Shaping a nanobody against YtiA

A proline sits in a loop of YtiA, an uncharacterized Escherichia coli protein, and our starting nanobody gathers a tyrosine, a tryptophan and a pair of leucines around its ring. Nearby, the nanobody's CDR2 loop lies against the small alanines of a helix.

The target sequence: MKEFLFLFHSTVGVIQTRKALQAAGMTFRVSDIPRDLRGGCGLCIWLTCPPGEEIQWVIPGLTESIYCQQDGVWRCIAHYGVSPR

The starting nanobody: QVQLQESGGGLVQAGGSLRLSCAASGFTLSNYSSGWYRQAPGKEREFVAWIFNNGITVYADSVKGRFTISRDNAKNTVYLQMNSLKPEDTAVYYCARLELYGGSASLYWGQGTQVTVSS

The predicted pose of the binder on its target:
Amino acid sequence: MKEFLFLFHSTVGVIQTRKALQAAGMTFRVSDIPRDLRGGCGLCIWLTCPPGEEIQWVIPGLTESIYCQQDGVWRCIAHYGVSPR
Amino acid sequence: QVQLQESGGGLVQAGGSLRLSCAASGFTLSNYSSGWYRQAPGKEREFVAWIFNNGITVYADSVKGRFTISRDNAKNTVYLQMNSLKPEDTAVYYCARLELYGGSASLYWGQGTQVTVSS
Repeated sequence: MKEFLFLFHSTVGVIQTRKALQAAGMTFRVSDIPRDLRGGCGLCIWLTCPPGEEIQWVIPGLTESIYCQQDGVWRCIAHYGVSPR
Repeated sequence: QVQLQESGGGLVQAGGSLRLSCAASGFTLSNYSSGWYRQAPGKEREFVAWIFNNGITVYADSVKGRFTISRDNAKNTVYLQMNSLKPEDTAVYYCARLELYGGSASLYWGQGTQVTVSS
């Protein structure tokens, strides 16, 4: 189990991803974005799941990025544009 | 091998309805998250509706309450029921599946079907 931080292009992404995670009974929380990441402005979702399972919760066009923490350092493991490719 | 084939597009008057279909072949659709996107002339492709592999659905604000995404696992097909259509809904509609190969999220796209809503 690892913790993954999801950032979104808008509040729509937060609301809709929370809805999906809650309905699936996943372990997650919503919080302010950490200060040491993007200045801490806005909301994010912390998802706890086995590594590799986090990517299934991406909503292309709404999810902006996914981070994990490795050795005390934030690592961006995925980044997505507003226009999905 | 892997294919997504959209159908059901056409010309419809404002206030009307259409049902789009996306038939999948070469894979089991219910093992993947999938959804609908649209691209109007001169605009970027935008999110419309999404259905997770567990059946949970998500919508763009602009279509919420008017459009419904659903899946028929027996027919390996995902649908978009589009009600109360507006001229602003005019676009090419694309079916897409989440691709998780190689540990990254990308999309596999269908060919698109044109929807034209006249006033």

All structures and binding outcomes here are computed predictions, and none has been measured in an experiment. Residues are numbered sequentially along each chain, without an antibody numbering scheme.

The proline is the target's P60, and its partners are the binder's Y37, W50, L98 and L107. The binder's F47, W50, F52 and V58 meet the neighboring I59, while its I56 covers target A20 and A23. Both chains have a V58, so watch which is meant. Each candidate makes a few swaps in the best design so far and is compared with it.

What is the effect of I56V/V58I on binding? Prediction: Negative.

These CDR2 swaps remove a carbon at binder position 56 and add one at 58. V56 still meets target A20 and A23, and I58 still meets Q16 and I59. Elsewhere, despite some new contacts, the binder's W50, L98 and L100 lose target I59, Q56 and I55, respectively. Small size changes may alter how the whole face settles. The starting design stays.

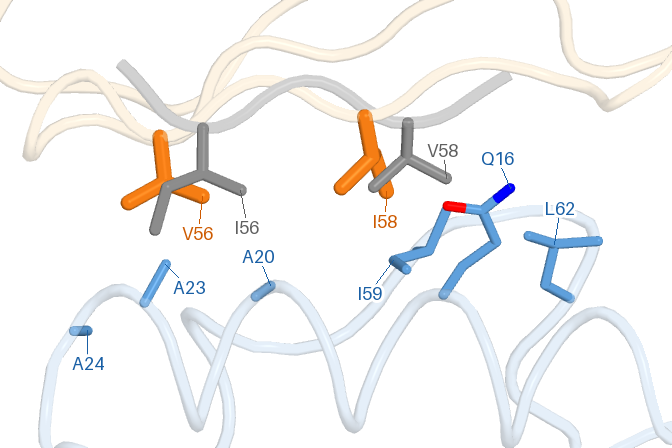
I56V/V58I near target Q16, A20, A23 and I59, with old side chains in gray, new ones in orange and target residues in blue. Here and below, any dashes link polar atoms that lie close in one sampled model; some don't hold up in repeat predictions, and the text doesn't count them.

What does V58I/A105L do to the interaction? Prediction: It loosens it.

The binder's I58 keeps target I59 but trades Q16 for A20. In CDR3, the larger L105 keeps target Y80 and moves from the target's V58 to P60. Binder W50 again loses I59, so the added bulk may be displacing useful packing, though neither swap can be blamed alone. Both are dropped.

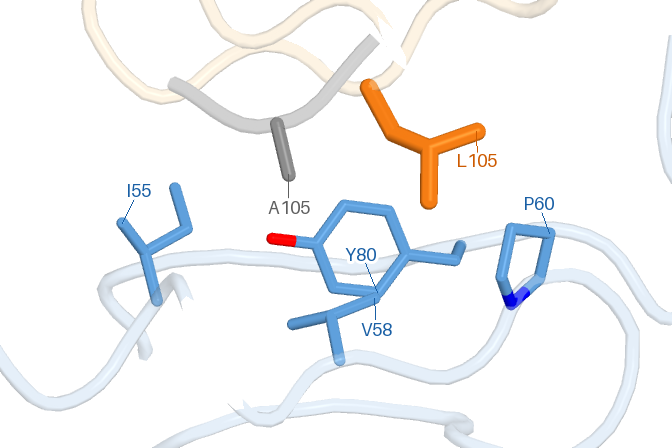
A105L among target I55, V58, P60 and Y80.

How does G103V/L107W bind compared with the best design so far? Prediction: About equally well.

Both positions are in CDR3. G103 only grazes target I55, whereas V103 rests against I77 and A78. W107 covers target P60 and P84, as the leucine does. The binder shifts its pose, gaining contacts around target Q16 and A20 while losing others, and the changes seem to cancel. The starting design remains.

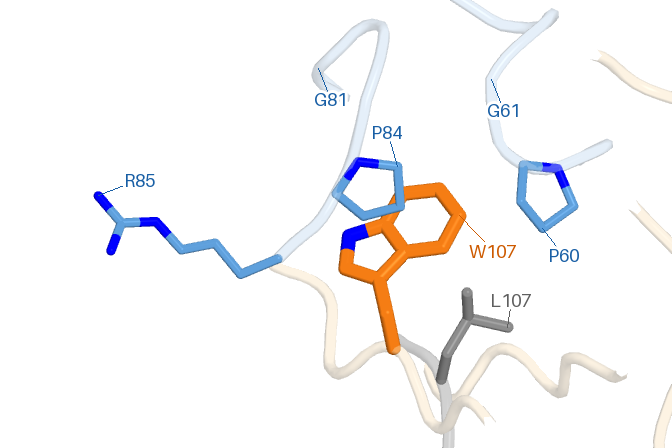
L107W beside target P60, P84 and R85.

Which binds more strongly, L29S/S33D or the best design so far? Prediction: The candidate appears stronger.

In CDR1, position 29 has no lasting target contact as either leucine or serine. S33 brushes target Q56, and D33 brushes the target's V58 as well. Farther off, binder Y59 gains a backbone hydrogen bond to target Q16, and L98 moves from target Q56 to V58. Such light contacts do not clearly explain the gain. Both swaps are carried forward.

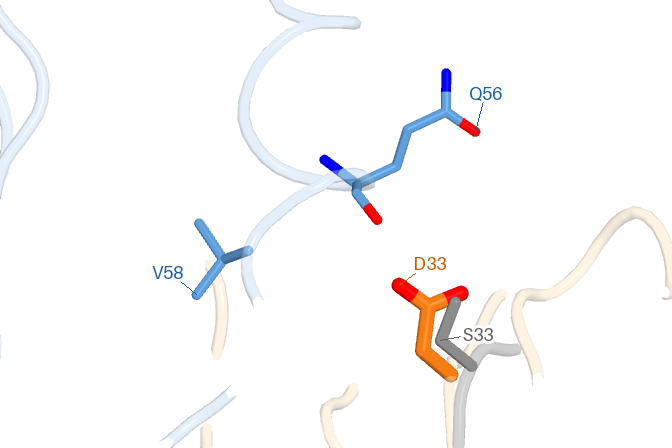
S33D next to target Q56 and V58.

If W50L/Y59T were built, would it outbind the best design so far? Prediction: Probably not; it would fall short.

In CDR2, the broad ring of W50 lies against target I59 and P60, which the smaller leucine hardly reaches. T59 keeps the hydrogen bond to target Q16, since that bond uses the binder's backbone. The lost nonpolar cover is the likelier cause, and a new salt bridge from binder E44 to target R85 does not make up the difference. Neither swap is kept.

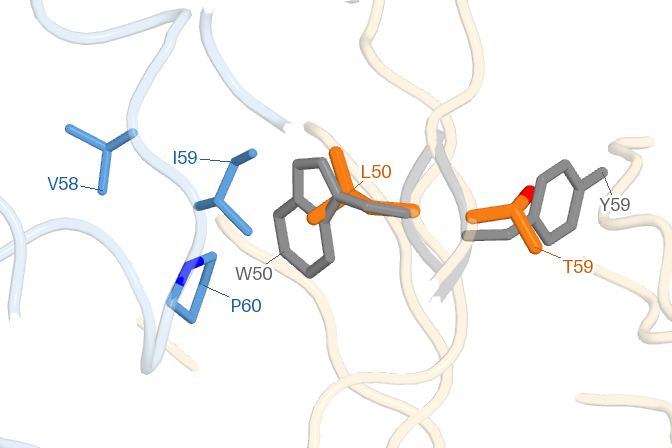
W50L/Y59T with target V58, I59 and P60.

What is the effect of F52M/L100Q on binding? Prediction: Strongly negative.

M52 in CDR2 touches the same target residues as the phenylalanine: A20, W57 and I59. In CDR3, L100 meets target I55 and Q56, while Q100 gives up Q56 and adds a hydrogen bond to the I55 backbone. The contacts alone do not account for so large a drop. A flexible chain may fill the space less well than a flat ring, or the polar amide may be costly to shield from water. The pair is discarded.

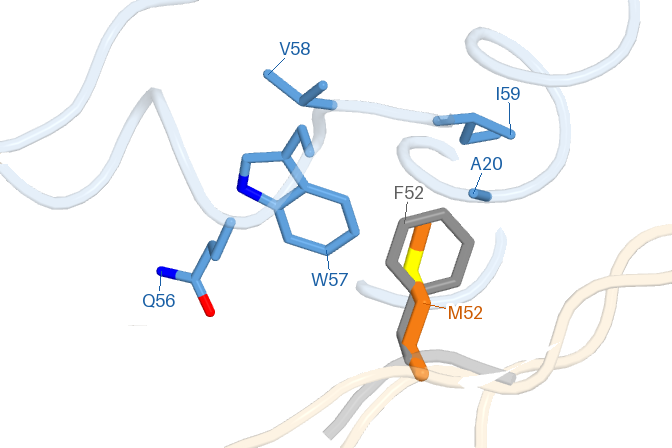
F52M among target A20, Q56, W57 and I59.

What does D33V/V58D do to the interaction? Prediction: It loosens it severely.

Before the swaps, binder D33 skims target Q56 and V58, and the binder's own V58 leans on Q16. Afterward, the nanobody cannot be placed reliably, so no new contacts can be trusted. A charge at position 58, beside a largely nonpolar patch, is a plausible problem, but losing D33 could also matter. Neither swap goes forward.

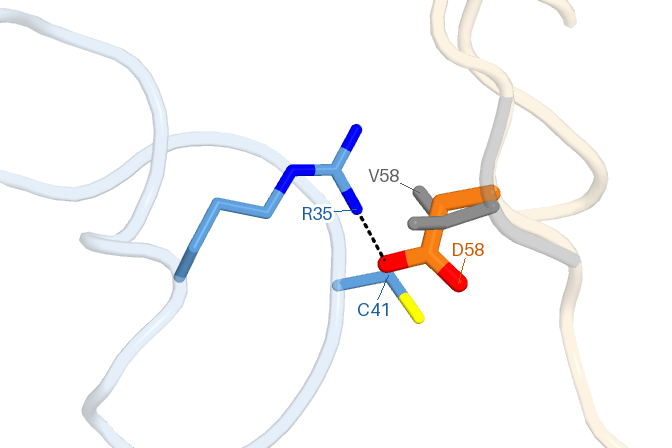
V58D with target R35 and C41, the old binder laid onto the new pose.

How does S29L/D33N bind compared with the best design so far? Prediction: Much the same.

The restored L29 still makes no stable contact, while N33 turns the aspartate's light touch into a hydrogen bond to the backbone of target Q56. This candidate differs from the start only at position 33, which suggests that the earlier gain comes from there and needs no negative charge. With no advantage to switching, S29 and D33 stay.

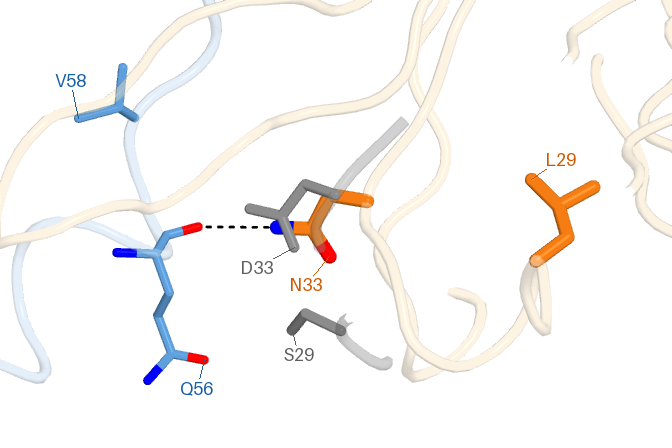
S29L/D33N with target Q56 and V58.

Which binds more strongly, S34A/L107P or the best design so far? Prediction: The candidate appears slightly stronger.

CDR1 position 34 has no consistent target contact before or after. In CDR3, P107 sits against target P60 in place of the leucine. Binder D61 gains a salt bridge to target K19 and binder V58 reaches A20, while L100 lets go of I55. Proline restricts the backbone and may steady the loop, though A34 could contribute indirectly. Both swaps are kept.

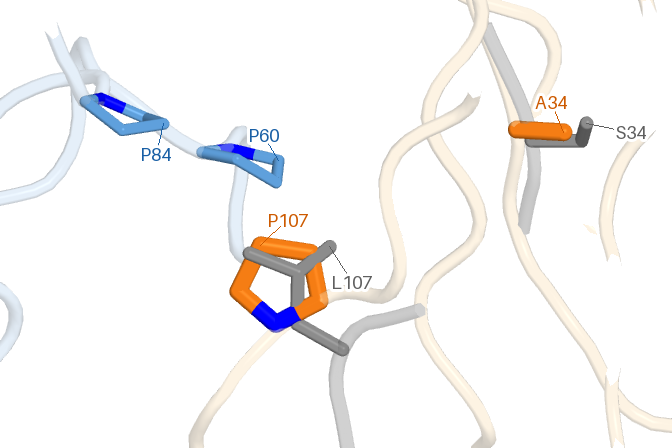
S34A/L107P with target P60 and P84.

If N31S/L98M/E99D were built, would it outbind the best design so far? Prediction: Most likely yes, by a little.

Positions 31 in CDR1 and 99 in CDR3 have no regular target partner in either form. Binder L98 touches the target's V58, and the longer, unbranched M98 spans both that valine and P60. The extra reach is an appealing explanation, although it is not tested alone. All three swaps are carried forward.

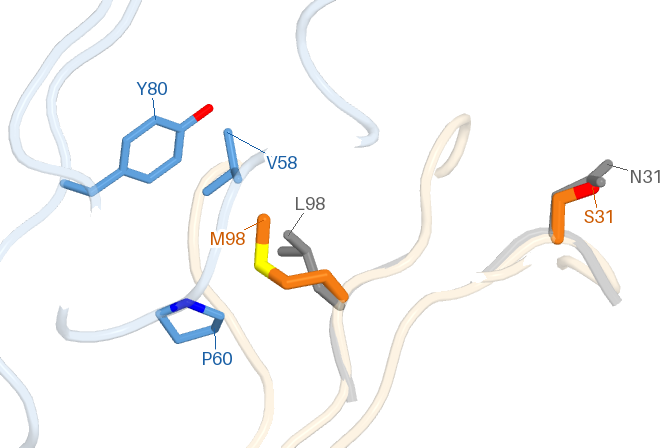
N31S/L98M with target V58, P60 and Y80.

What is the effect of V58I/P107L on binding? Prediction: Negative.

Binder position 58 keeps target A20 but exchanges Q16 for I59. L107 touches target P60 just as the proline does. Contacts reshuffle elsewhere, with binder F52 losing target Q56, and R45 and W109 losing S83. The cost could come from a freer CDR3, the larger residue at 58, or both. The binder retains V58 and P107.

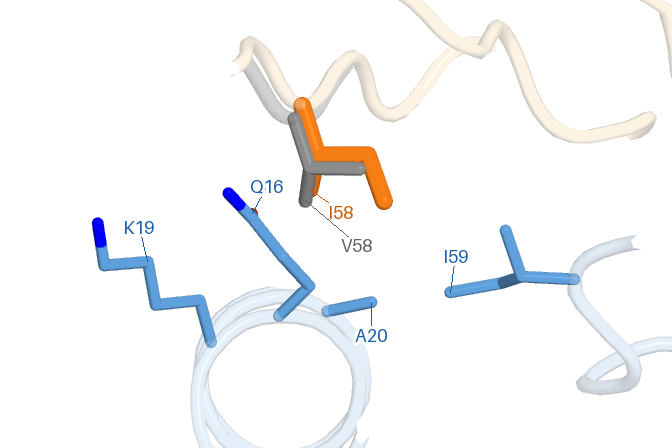
V58I near target Q16, K19, A20 and I59.

What does W50M/M98L do to the interaction? Prediction: It weakens it.

M50 still reaches target I59 and P60, but has less surface to offer than tryptophan. L98 keeps the target's V58 and loses P60, and binder Y37 also stops packing against that proline. Thinner cover around P60 is a reasonable reading, in line with the W50L candidate. W50 and M98 stay.

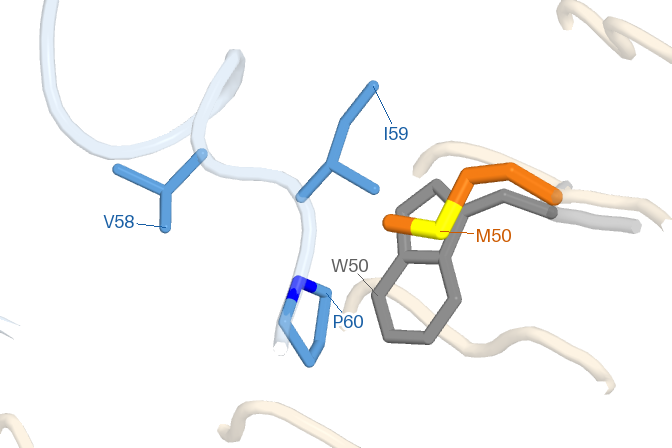
W50M against target V58, I59 and P60.

How does I56V/V58I/P107E bind compared with the best design so far? Prediction: About as tightly.

V56 keeps the isoleucine's contacts with target A20, A23 and A24. I58 adds target K19 to Q16 and A20, and E107 still lies against P60, perhaps through the nonpolar stem of its side chain. The same CDR2 pair lowers predicted binding in the starting design, so its effect seems to depend on the surrounding sequence. None of these swaps is adopted.

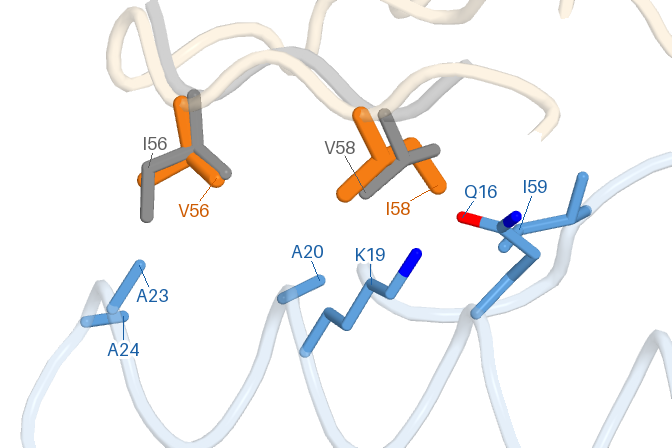
I56V/V58I along target Q16, K19, A20, A23 and A24.

Which binds more strongly, I56F/V58N/P107Y or the best design so far? Prediction: The best design so far, by a wide margin.

Beforehand, binder I56 covers the helix alanines, binder V58 meets target Q16 and A20, and P107 meets P60. With the swaps, no dependable pose emerges. Position 107 has already accommodated tryptophan, so suspicion falls more on a bulky ring at 56 or a polar amide at 58, though no contacts can confirm it. The swaps are dropped.

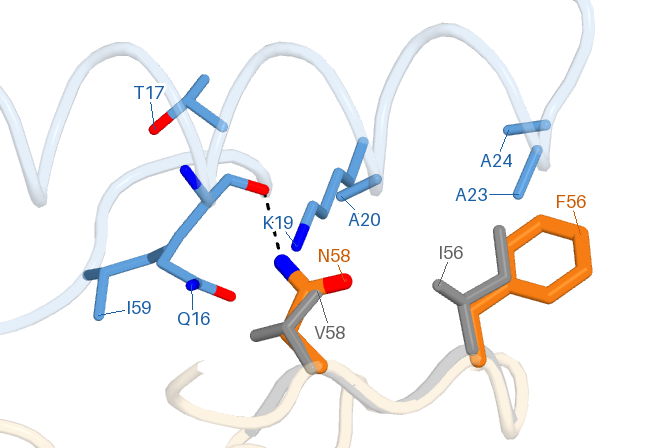
I56F/V58N with target Q16, A20, A23, A24 and I59.

The best design overall is the N31S/L98M/E99D candidate, which carries L29S/N31S/S33D/S34A/L98M/E99D/L107P relative to the start. It is predicted to bind far better than the starting nanobody, and its interface is modelled with confidence.

Its sequence: QVQLQESGGGLVQAGGSLRLSCAASGFTSSSYDAGWYRQAPGKEREFVAWIFNNGITVYADSVKGRFTISRDNAKNTVYLQMNSLKPEDTAVYYCARMDLYGGSASPYWGQGTQVTVSS

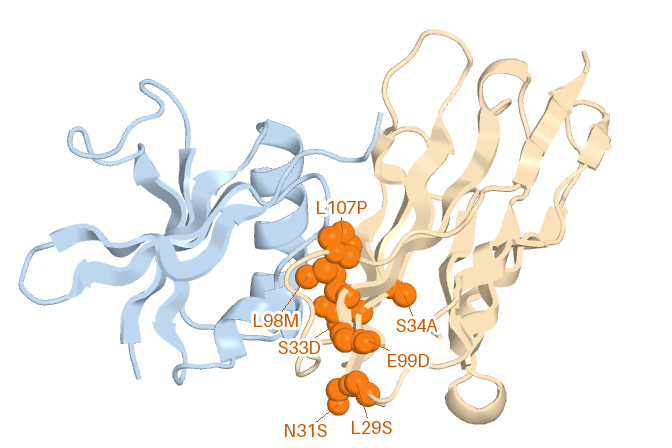
The final complex, with the target in pale blue, the binder in pale orange and side chains that differ from the start as orange spheres.

What does YtiA want from a binder? The predictions favor broad nonpolar cover over its V58, I59 and P60. The binder supplies this with the aromatic F47, W50 and F52, along with Y37, which also hydrogen bonds to the P60 backbone. In CDR3, the favored design has a long, flexible M98, a nonpolar L100 against target Q56, and P107, although that position accepts quite different side chains in some combinations.

Along the target helix from Q16 to A24, the predictions favor compact, branched side chains, with isoleucine at binder position 56 and valine at 58. Polar contacts lie around this core: the binder's Y59 backbone bonds to Q16, its D61 pairs with K19, and aspartate or asparagine appears to suit position 33 near target Q56.

The swaps to avoid all come in combinations, so their individual costs are uncertain. Still, the predictions argue against shrinking W50, replacing F52 and L100 together, or putting a charged or polar residue at binder position 58, a feature of both candidates that lose a reliable pose.